Designing a minibinder against a Psychrobacter peptidase C51 domain

This site on a peptidase C51 domain-containing protein from Psychrobacter mixes long, positively charged side chains with prolines, tyrosines and small polar loop residues. A binder has to cover the nonpolar surfaces while finding partners for the charged and polar groups it shields from water.

Target sequence: MSYEQHQQQASRVPDRNSAPAIAAANASRVALSRSSGYCARYVRKALQSAGYKFTPNPSAYQYASRGTLAQAGFTKISNDMEPQVGDVVVYNRTSSRPHGHIQIFDGNDWVSDFRQNSISPYSGTYSYTTWRDSQYVDDASDRGIYLAMADK

Starting binder, a helical protein of 74 residues: DDDDDDDEWDRFEREFHRLVDRIFRKFRRKMRGASSEAVAALEARLEKFEDMAAKNYEEALKALKAFAKEFFRQ

Co-folded model of the target and the binder:
């Protein structure tokens, strides 16, 4: 079996009409120029507007710790992976930031209730997890070779 | 263009956030060098209200307000 047979079908990136792209675009459209403190509200509305279903949480960190993103159909991925449209990052609760933080990648920027300058929403180093729509998680595509086999 | 989504959840979330922020702010001031056990106990109490919100956010907020009132008296 030749990996050349799969060149045209190897991509698993979200297209413009996919749920992750719609969520990211909706978040990007309404993002503020500076933080309001309500990142969870903004990302929740973006995800819901794209058709993701989940029981909402009052605090951002719960979207990871309570399994809310998993319920919505996201899979935790390595923080070292290249960001992709619709990826969601969740920062843990700390005593100074008891709600944590949540944000979505729009293809260029991380967006929460505001457009961020980087993946980090505040100064310092903080623990976070990265989540991708399960339909677009494929360890074989990270290696390239297995997708070229067209095993689907 | 509807920029005023008056979701009752959003109002609940805003008020809930404010109270939790105030509780943690006082906790940090009062408990310098607080043990991991004390931090975990506070987090466990707040998580009960956060979990309750999934079923009845008005009850969750009422319970959090009662907890906050007691917490600030001490």
């Amino acid at each position: 079996m030749s990996y050349e047979q799969h060149q045209q079908q190897a991509s698993r990136v979200p297209d413009r009409n996919s749920a992750p792209a719609i969520a990211a675009a909706n978040a990007s459209r309404v993002a503020l120029s500076r933080s309001s403190g309500y990142c969870a509200r903004y990302v929740r509305k973006a995800l819901q507007s794209a058709g993701y279903k989940f029981t909402p949480n009052p605090s951002a960190y719960q979207y990871a710790s309570r399994g809310t993103l998993a319920q919505a159909g996201f899979t935790k991925i390595s923080n070292d992976m290249e960001p992709q449209v619709g990826d969601v990052v969740v920062y843990n609760r700390t005593s100074s930031r008891p709600h944590g933080h949540i944000q979505i990648f729009d293809g260029n920027d991380w967006v929460s209730d505001f457009r961020q300058n980087s993946i980090s929403p505040y100064s310092g180093t903080y623990s976070y997890t990265t989540w991708r729509d399960s339909q677009y998680v494929d360890d074989a595509s990270d290696r390239g070779i297995y997708l070229a086999m067209a095993d689907k | 263009d509807d920029d005023d989504d008056d979701d009752e959840w959003d109002r609940f979330e805003r008020e809930f956030h404010r109270l939790v922020d105030r509780i943690f702010r006082k906790f940090r001031r009062k408990m310098r060098g607080a043990s991991s056990e004390a931090v975990a106990a506070l987090e466990a109490r707040l998580e009960k209200f956060e979990d309750m919100a999934a079923k009845n956010y008005e009850e969750a907020l009422k319970a959090l307000k009662a907890f906050a009132k007691e917490f600030f008296r001490q």

All structures and effects on binding here came from prediction, so they are plausible estimates and not measurements. Each design added mutations to the reference, meaning the best binder up to that point. Every mutation was in the binder.

1. The first design carried D10Q and F24L, both in helix 1. D10 had formed salt bridges with target R44 and K45, and F24 had rested against target S95 and P98. Predicted affinity decreased. Q10 hydrogen-bonded to target R41 instead, and L24 reached only P98. Binder D6 took over the salt bridges, but apparently did not make up for the lost charge, the lost ring, or both.

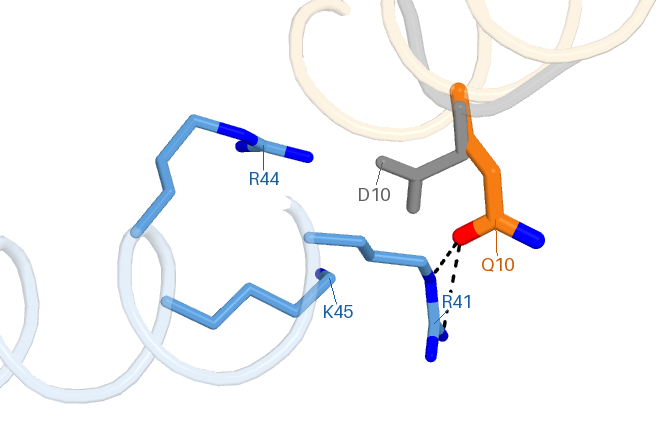
D10Q beside target R41, R44 and K45, with the old side chain gray, the new one orange and target residues blue. Only one of the repeated predictions is pictured each time, with dashes for its possible hydrogen bonds; the text goes by what most predictions agree on, which may be fewer bonds.

2. F12Y and R28Q changed two helix 1 residues, one lying against target P58 and the other grazing target S95 and S96. Predicted affinity was about the same, and the reference stayed. Y12 had no lasting contact, while Q28 hydrogen-bonded to the S95 backbone. Either these contacts mattered little or their effects cancelled.

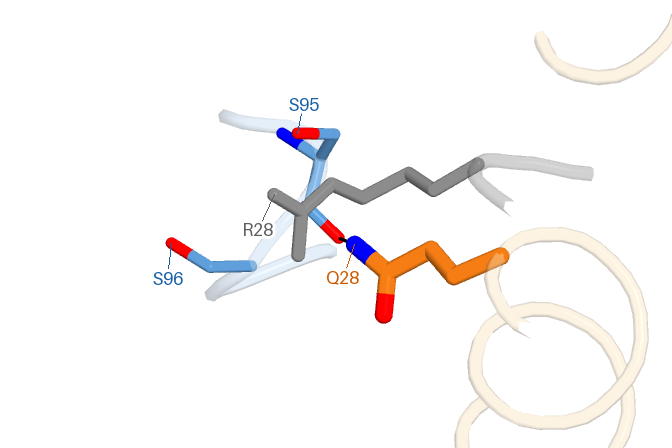
R28Q near target S95 and S96.

3. R28T was paired with D51T, which replaced a helix 2 aspartate salt-bridged to target R66. The design performed much like the reference in silico and was not kept. T28 only brushed target S95. T51 lay against R66 and hydrogen-bonded to it, which may have substituted for the charge pair.

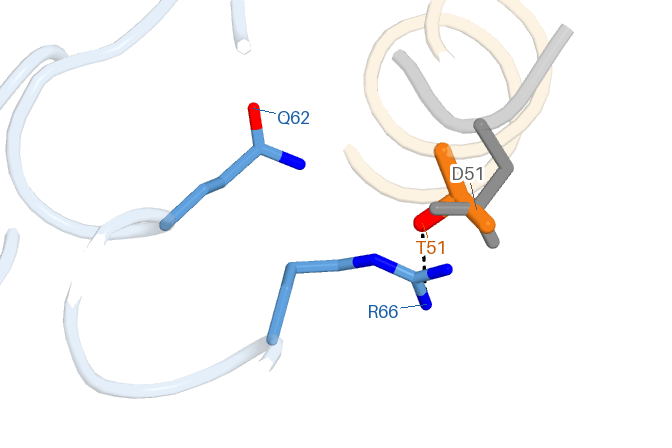
D51T with target Q62 and R66.

4. W9F and F12M came next. W9 had covered target R44, P56, N57 and P58, and F12 had also touched P58. Predicted affinity increased, making this the reference. F9 kept R44 and P56, and M12 had no stable contact. Elsewhere, binder E47 paired with target R66 and binder E50 settled against target Y61. Less bulk may have let the helices seat better, though neither mutation was tested alone.

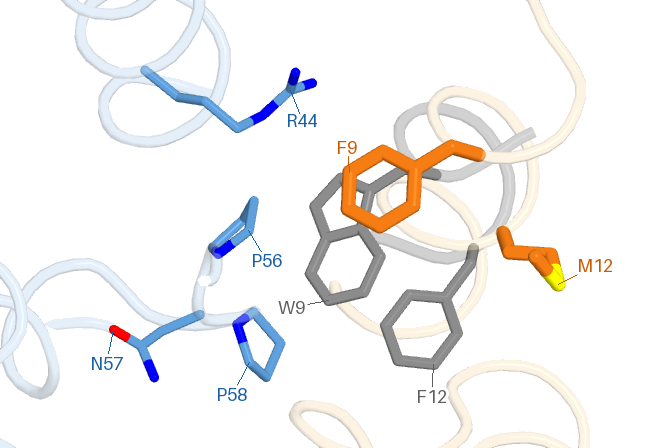
W9F and F12M near target R44, P56, N57 and P58.

5. F9N and F24Q replaced two rings with amides. F9 had lain against target R44 and P56, and F24 against target R93, S95 and P98. The design greatly underperformed in silico, with no reliable binding position. Small polar groups probably could not replace the broad nonpolar faces at opposite ends of the helix 1 interface.

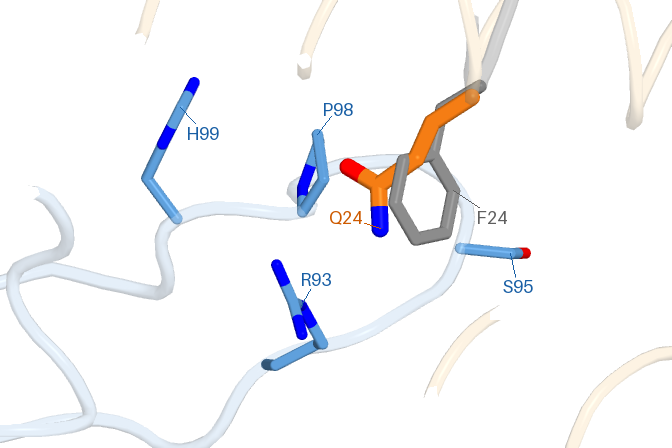
F24Q laid onto the reference pose, with target R93, S95, P98 and H99.

6. This design combined F16E, F24A and R28N. F16 had covered target P58, F24 had touched target R93, S95 and P98, and R28 had met the target's S95 backbone and S96. Predicted affinity decreased sharply, and the binder could not be placed with confidence. Since position 28 had tolerated glutamine and threonine, the lost rings were the likelier cause.

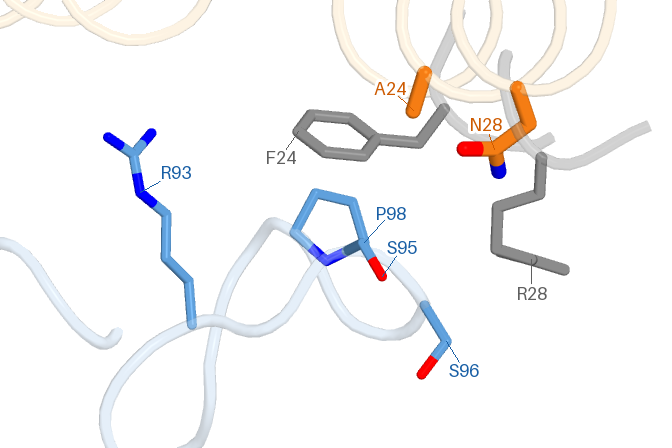
F24A and R28N near target R93, S95, S96 and P98.

7. D10N and D51K altered two acids. In the reference, D10 paired with target R41, R44 and K45, while D51 engaged target Q62 and R66. A large decrease in predicted affinity followed, and no dependable complex emerged. Asparagine has roughly aspartate's shape without its charge, and lysine could repel R66, so both mutations may have contributed.

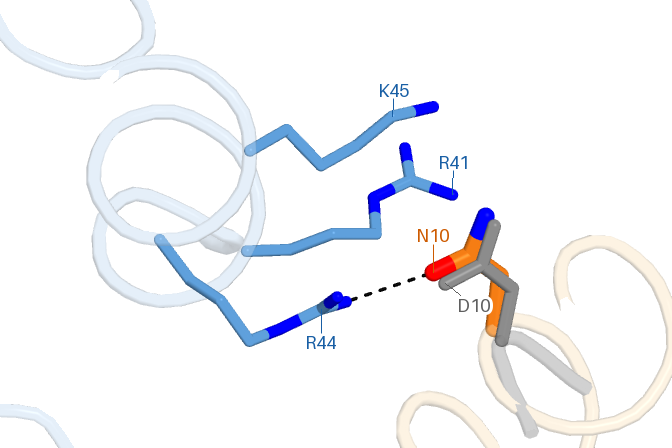
D10N facing target R41, R44 and K45.

8. D6E lengthened an N-terminal loop residue with no regular contact, and E50K reversed a charge in helix 2. E50 had touched target P58, hydrogen-bonded to target S59 and Y61, and paired with target R93. The design outperformed the reference in silico and replaced it. K50 kept the P58 contact and both hydrogen bonds, reached target Q62, and added a hydrogen bond to the target's P98 backbone. Binder E43 now paired with R93, while E6 just grazed target R41. Lysine can donate to a backbone carbonyl where glutamate cannot, which plausibly helped, although its effect was not isolated.

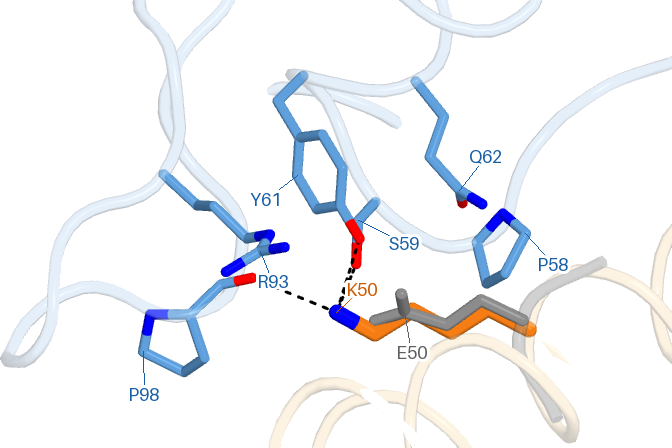
E50K among target P58, S59, Y61, Q62, R93 and P98.

9. E47G was combined with Y57F. In helix 2, E47 had hydrogen-bonded to target Y61 and bridged target R66 and R93. In helix 3, Y57 had only skimmed target P58. Predicted affinity decreased steeply. F57 moved against P58, but G47 retained just a faint touch on Y61. Glycine removed the salt bridges and may also have loosened the helix.

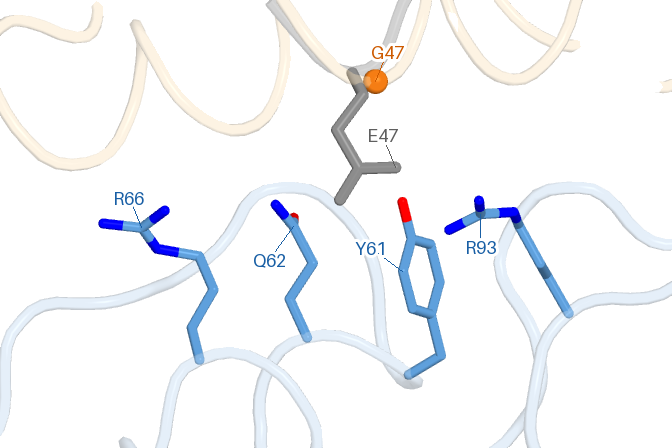
E47G with target Y61, Q62, R66 and R93.

10. D10Y and E43Y put tyrosines in place of the acid facing target R41, R44 and K45 and a helix 2 acid paired with target R93. In silico, the design underperformed by a wide margin, and its placement was uncertain. Aromatic rings can stack on arginines, but here they may have been too bulky, and they could not supply the lost charge.

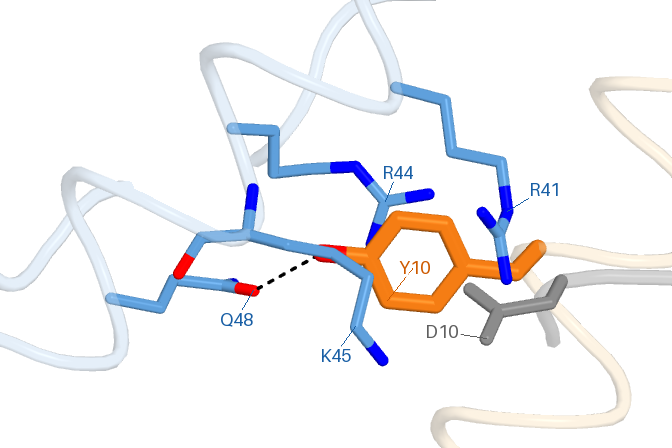
D10Y beside target R41, R44, K45 and Q48.

11. D10A and D51N revisited the aspartates serving the target's R41, R44 and K45 cluster and its Q62 and R66. Predicted affinity decreased greatly, leaving no trustworthy pose. Position 51 had already accepted neutral threonine, whereas every design lacking D10 had fared worse. That pointed to D10, although it was never mutated alone.

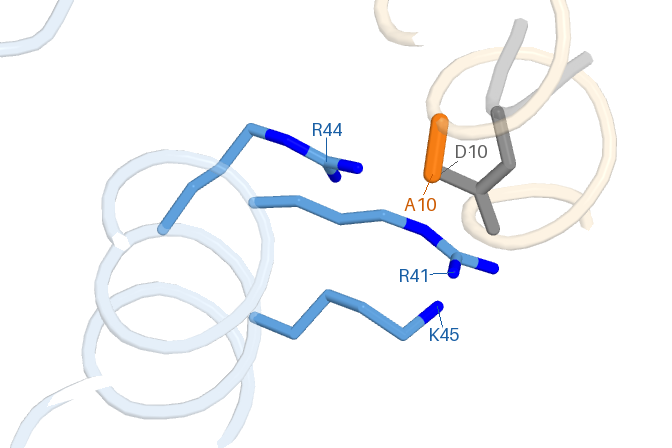
D10A laid onto the reference pose, with target R41, R44 and K45.

12. R14P, M31H and K50A were made together. R14 had leaned on target Y38 near the like-charged target R41, loop residue M31 had no consistent contact, and K50 had engaged target P58, S59, Y61, Q62 and P98. The design heavily underperformed in silico. P14 still touched Y38 and H31 stayed uninvolved, but A50 merely brushed Q62. Losing the lysine's hydrogen bonds and putting proline inside helix 1 were both likely costs.

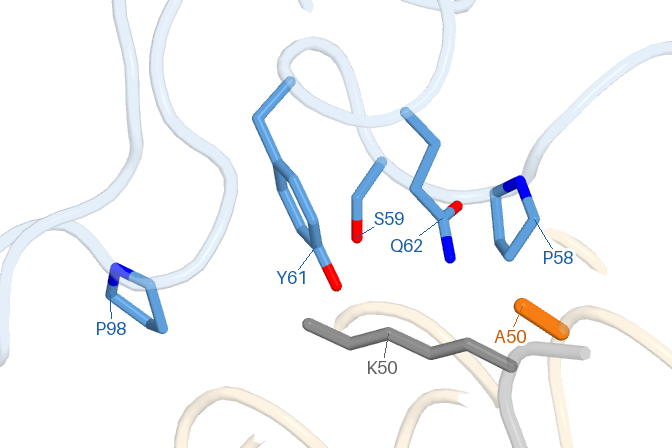
K50A among target P58, S59, Y61, Q62 and P98.

13. D21K and R28Y replaced helix 1 residues that had hydrogen-bonded to target H99 and the target's S95 backbone, respectively. The decrease in predicted affinity was large, and no binding mode was convincing. Lysine may have been a poor partner for the histidine on this basic surface, or tyrosine may have crowded the loop.

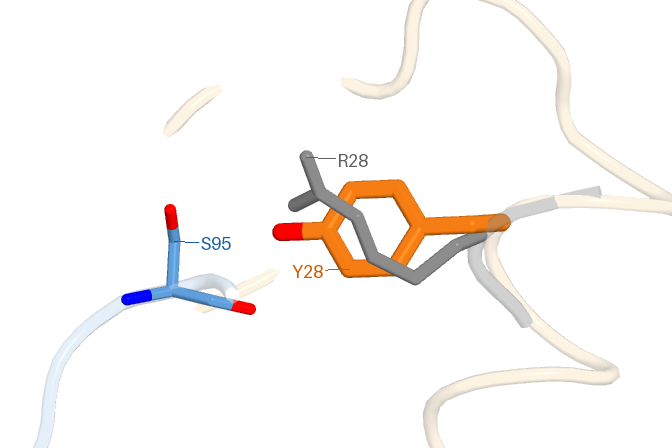
R28Y laid onto the reference pose, near target S95.

14. E47W accompanied Y57F, again changing the glutamate that engaged target Y61, R66 and R93 and the tyrosine at the edge of target P58. Predicted affinity decreased markedly. The binder shifted, with W47 against target P98 and F57 against P58, while binder R14 and F16 lost their contacts. Removing the acid probably hurt, as with glycine, but both designs contained Y57F, so it could have shared the blame.

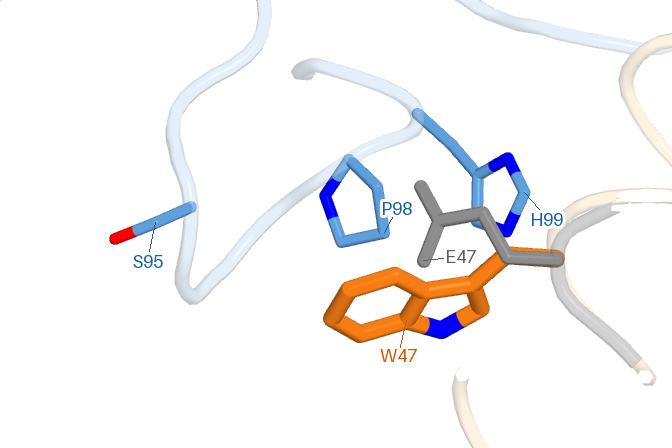
E47W near target S95, P98 and H99, with the old binder laid onto the new pose.

15. This design carried E6A, F16Q and A54M. E6 had lightly touched target R41, F16 had covered target P58, and A54 in helix 2 had just reached target T55 and P56. It underperformed severely in silico and found no well-defined position. A polar residue at 16 again seemed a poor cover for proline, though crowding by methionine or the lost acid could also have mattered.

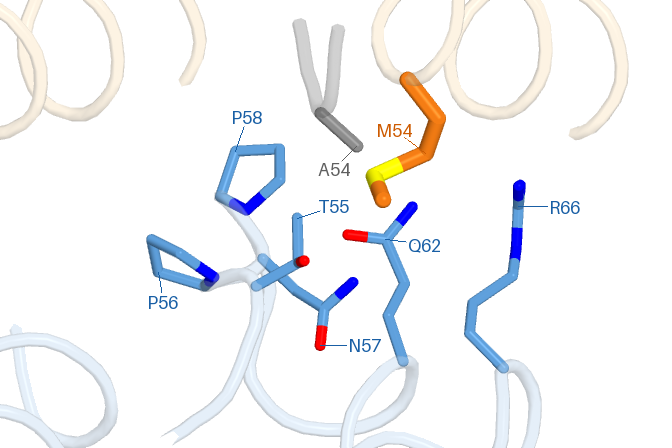
A54M near target T55, P56, N57, P58, Q62 and R66.

16. R18D, E43Q and K55E were introduced together. R18 in helix 1 had hydrogen-bonded to target Y38, E43 had paired with target R93, and K55 in helix 2 had no persistent contact. Predicted affinity increased, and all three mutations were kept. D18 retained the hydrogen bond and also lay against Y38. Q43 traded the salt bridge for hydrogen bonds to R93 and the target's T94 backbone, while E55 remained uninvolved. The amide's ability to both donate and accept may have suited this loop, and a more negative binder may have suited the basic site, but the contributions could not be separated.

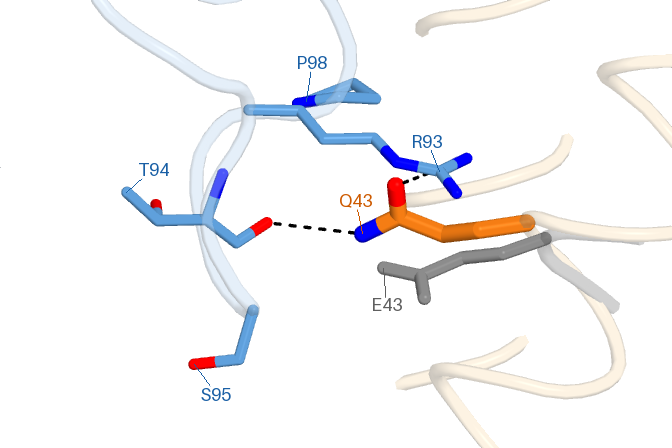
E43Q with target R93, T94, S95 and P98.

Design 16 was the best overall. It carried D6E, W9F, F12M, R18D, E43Q, E50K and K55E, and it far outperformed the starting binder in silico, with a confidently modelled interface.

Final binder: DDDDDEDEFDRMEREFHDLVDRIFRKFRRKMRGASSEAVAALQARLEKFKDMAAENYEEALKALKAFAKEFFRQ

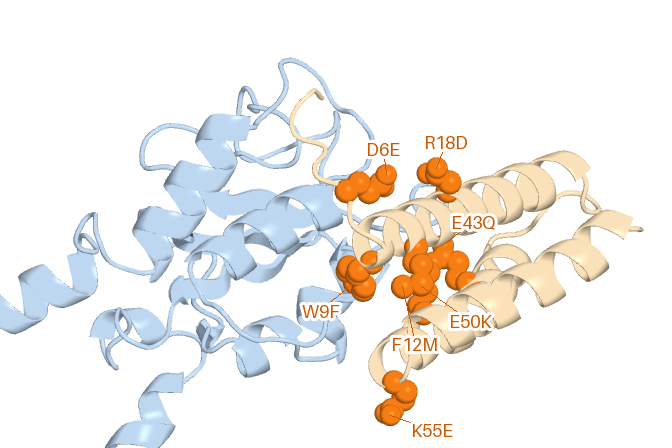
The final complex, with the target pale blue, the binder pale orange and side chains that differ from the start as orange spheres.

The predictions favored acids at binder position 10, facing target R44 and K45, and at 47, near target R93. They favored phenylalanines at 9, 16 and 24 over target P56, P58 and P98. The best design placed lysine at 50 to reach target S59 and the P98 backbone, glutamine at 43 beside target R93 and T94, and aspartates at 18 and 21 against target Y38 and H99. Positions 12, 28 and 51 allowed some variation. Because mutations always came in groups, each preference remained an inference. On that evidence, the changes to avoid were removing the acids at 10 or 47, making the phenylalanines small or polar, trimming K50, putting lysine at 21 or 51, and placing proline or glycine within the binding helices.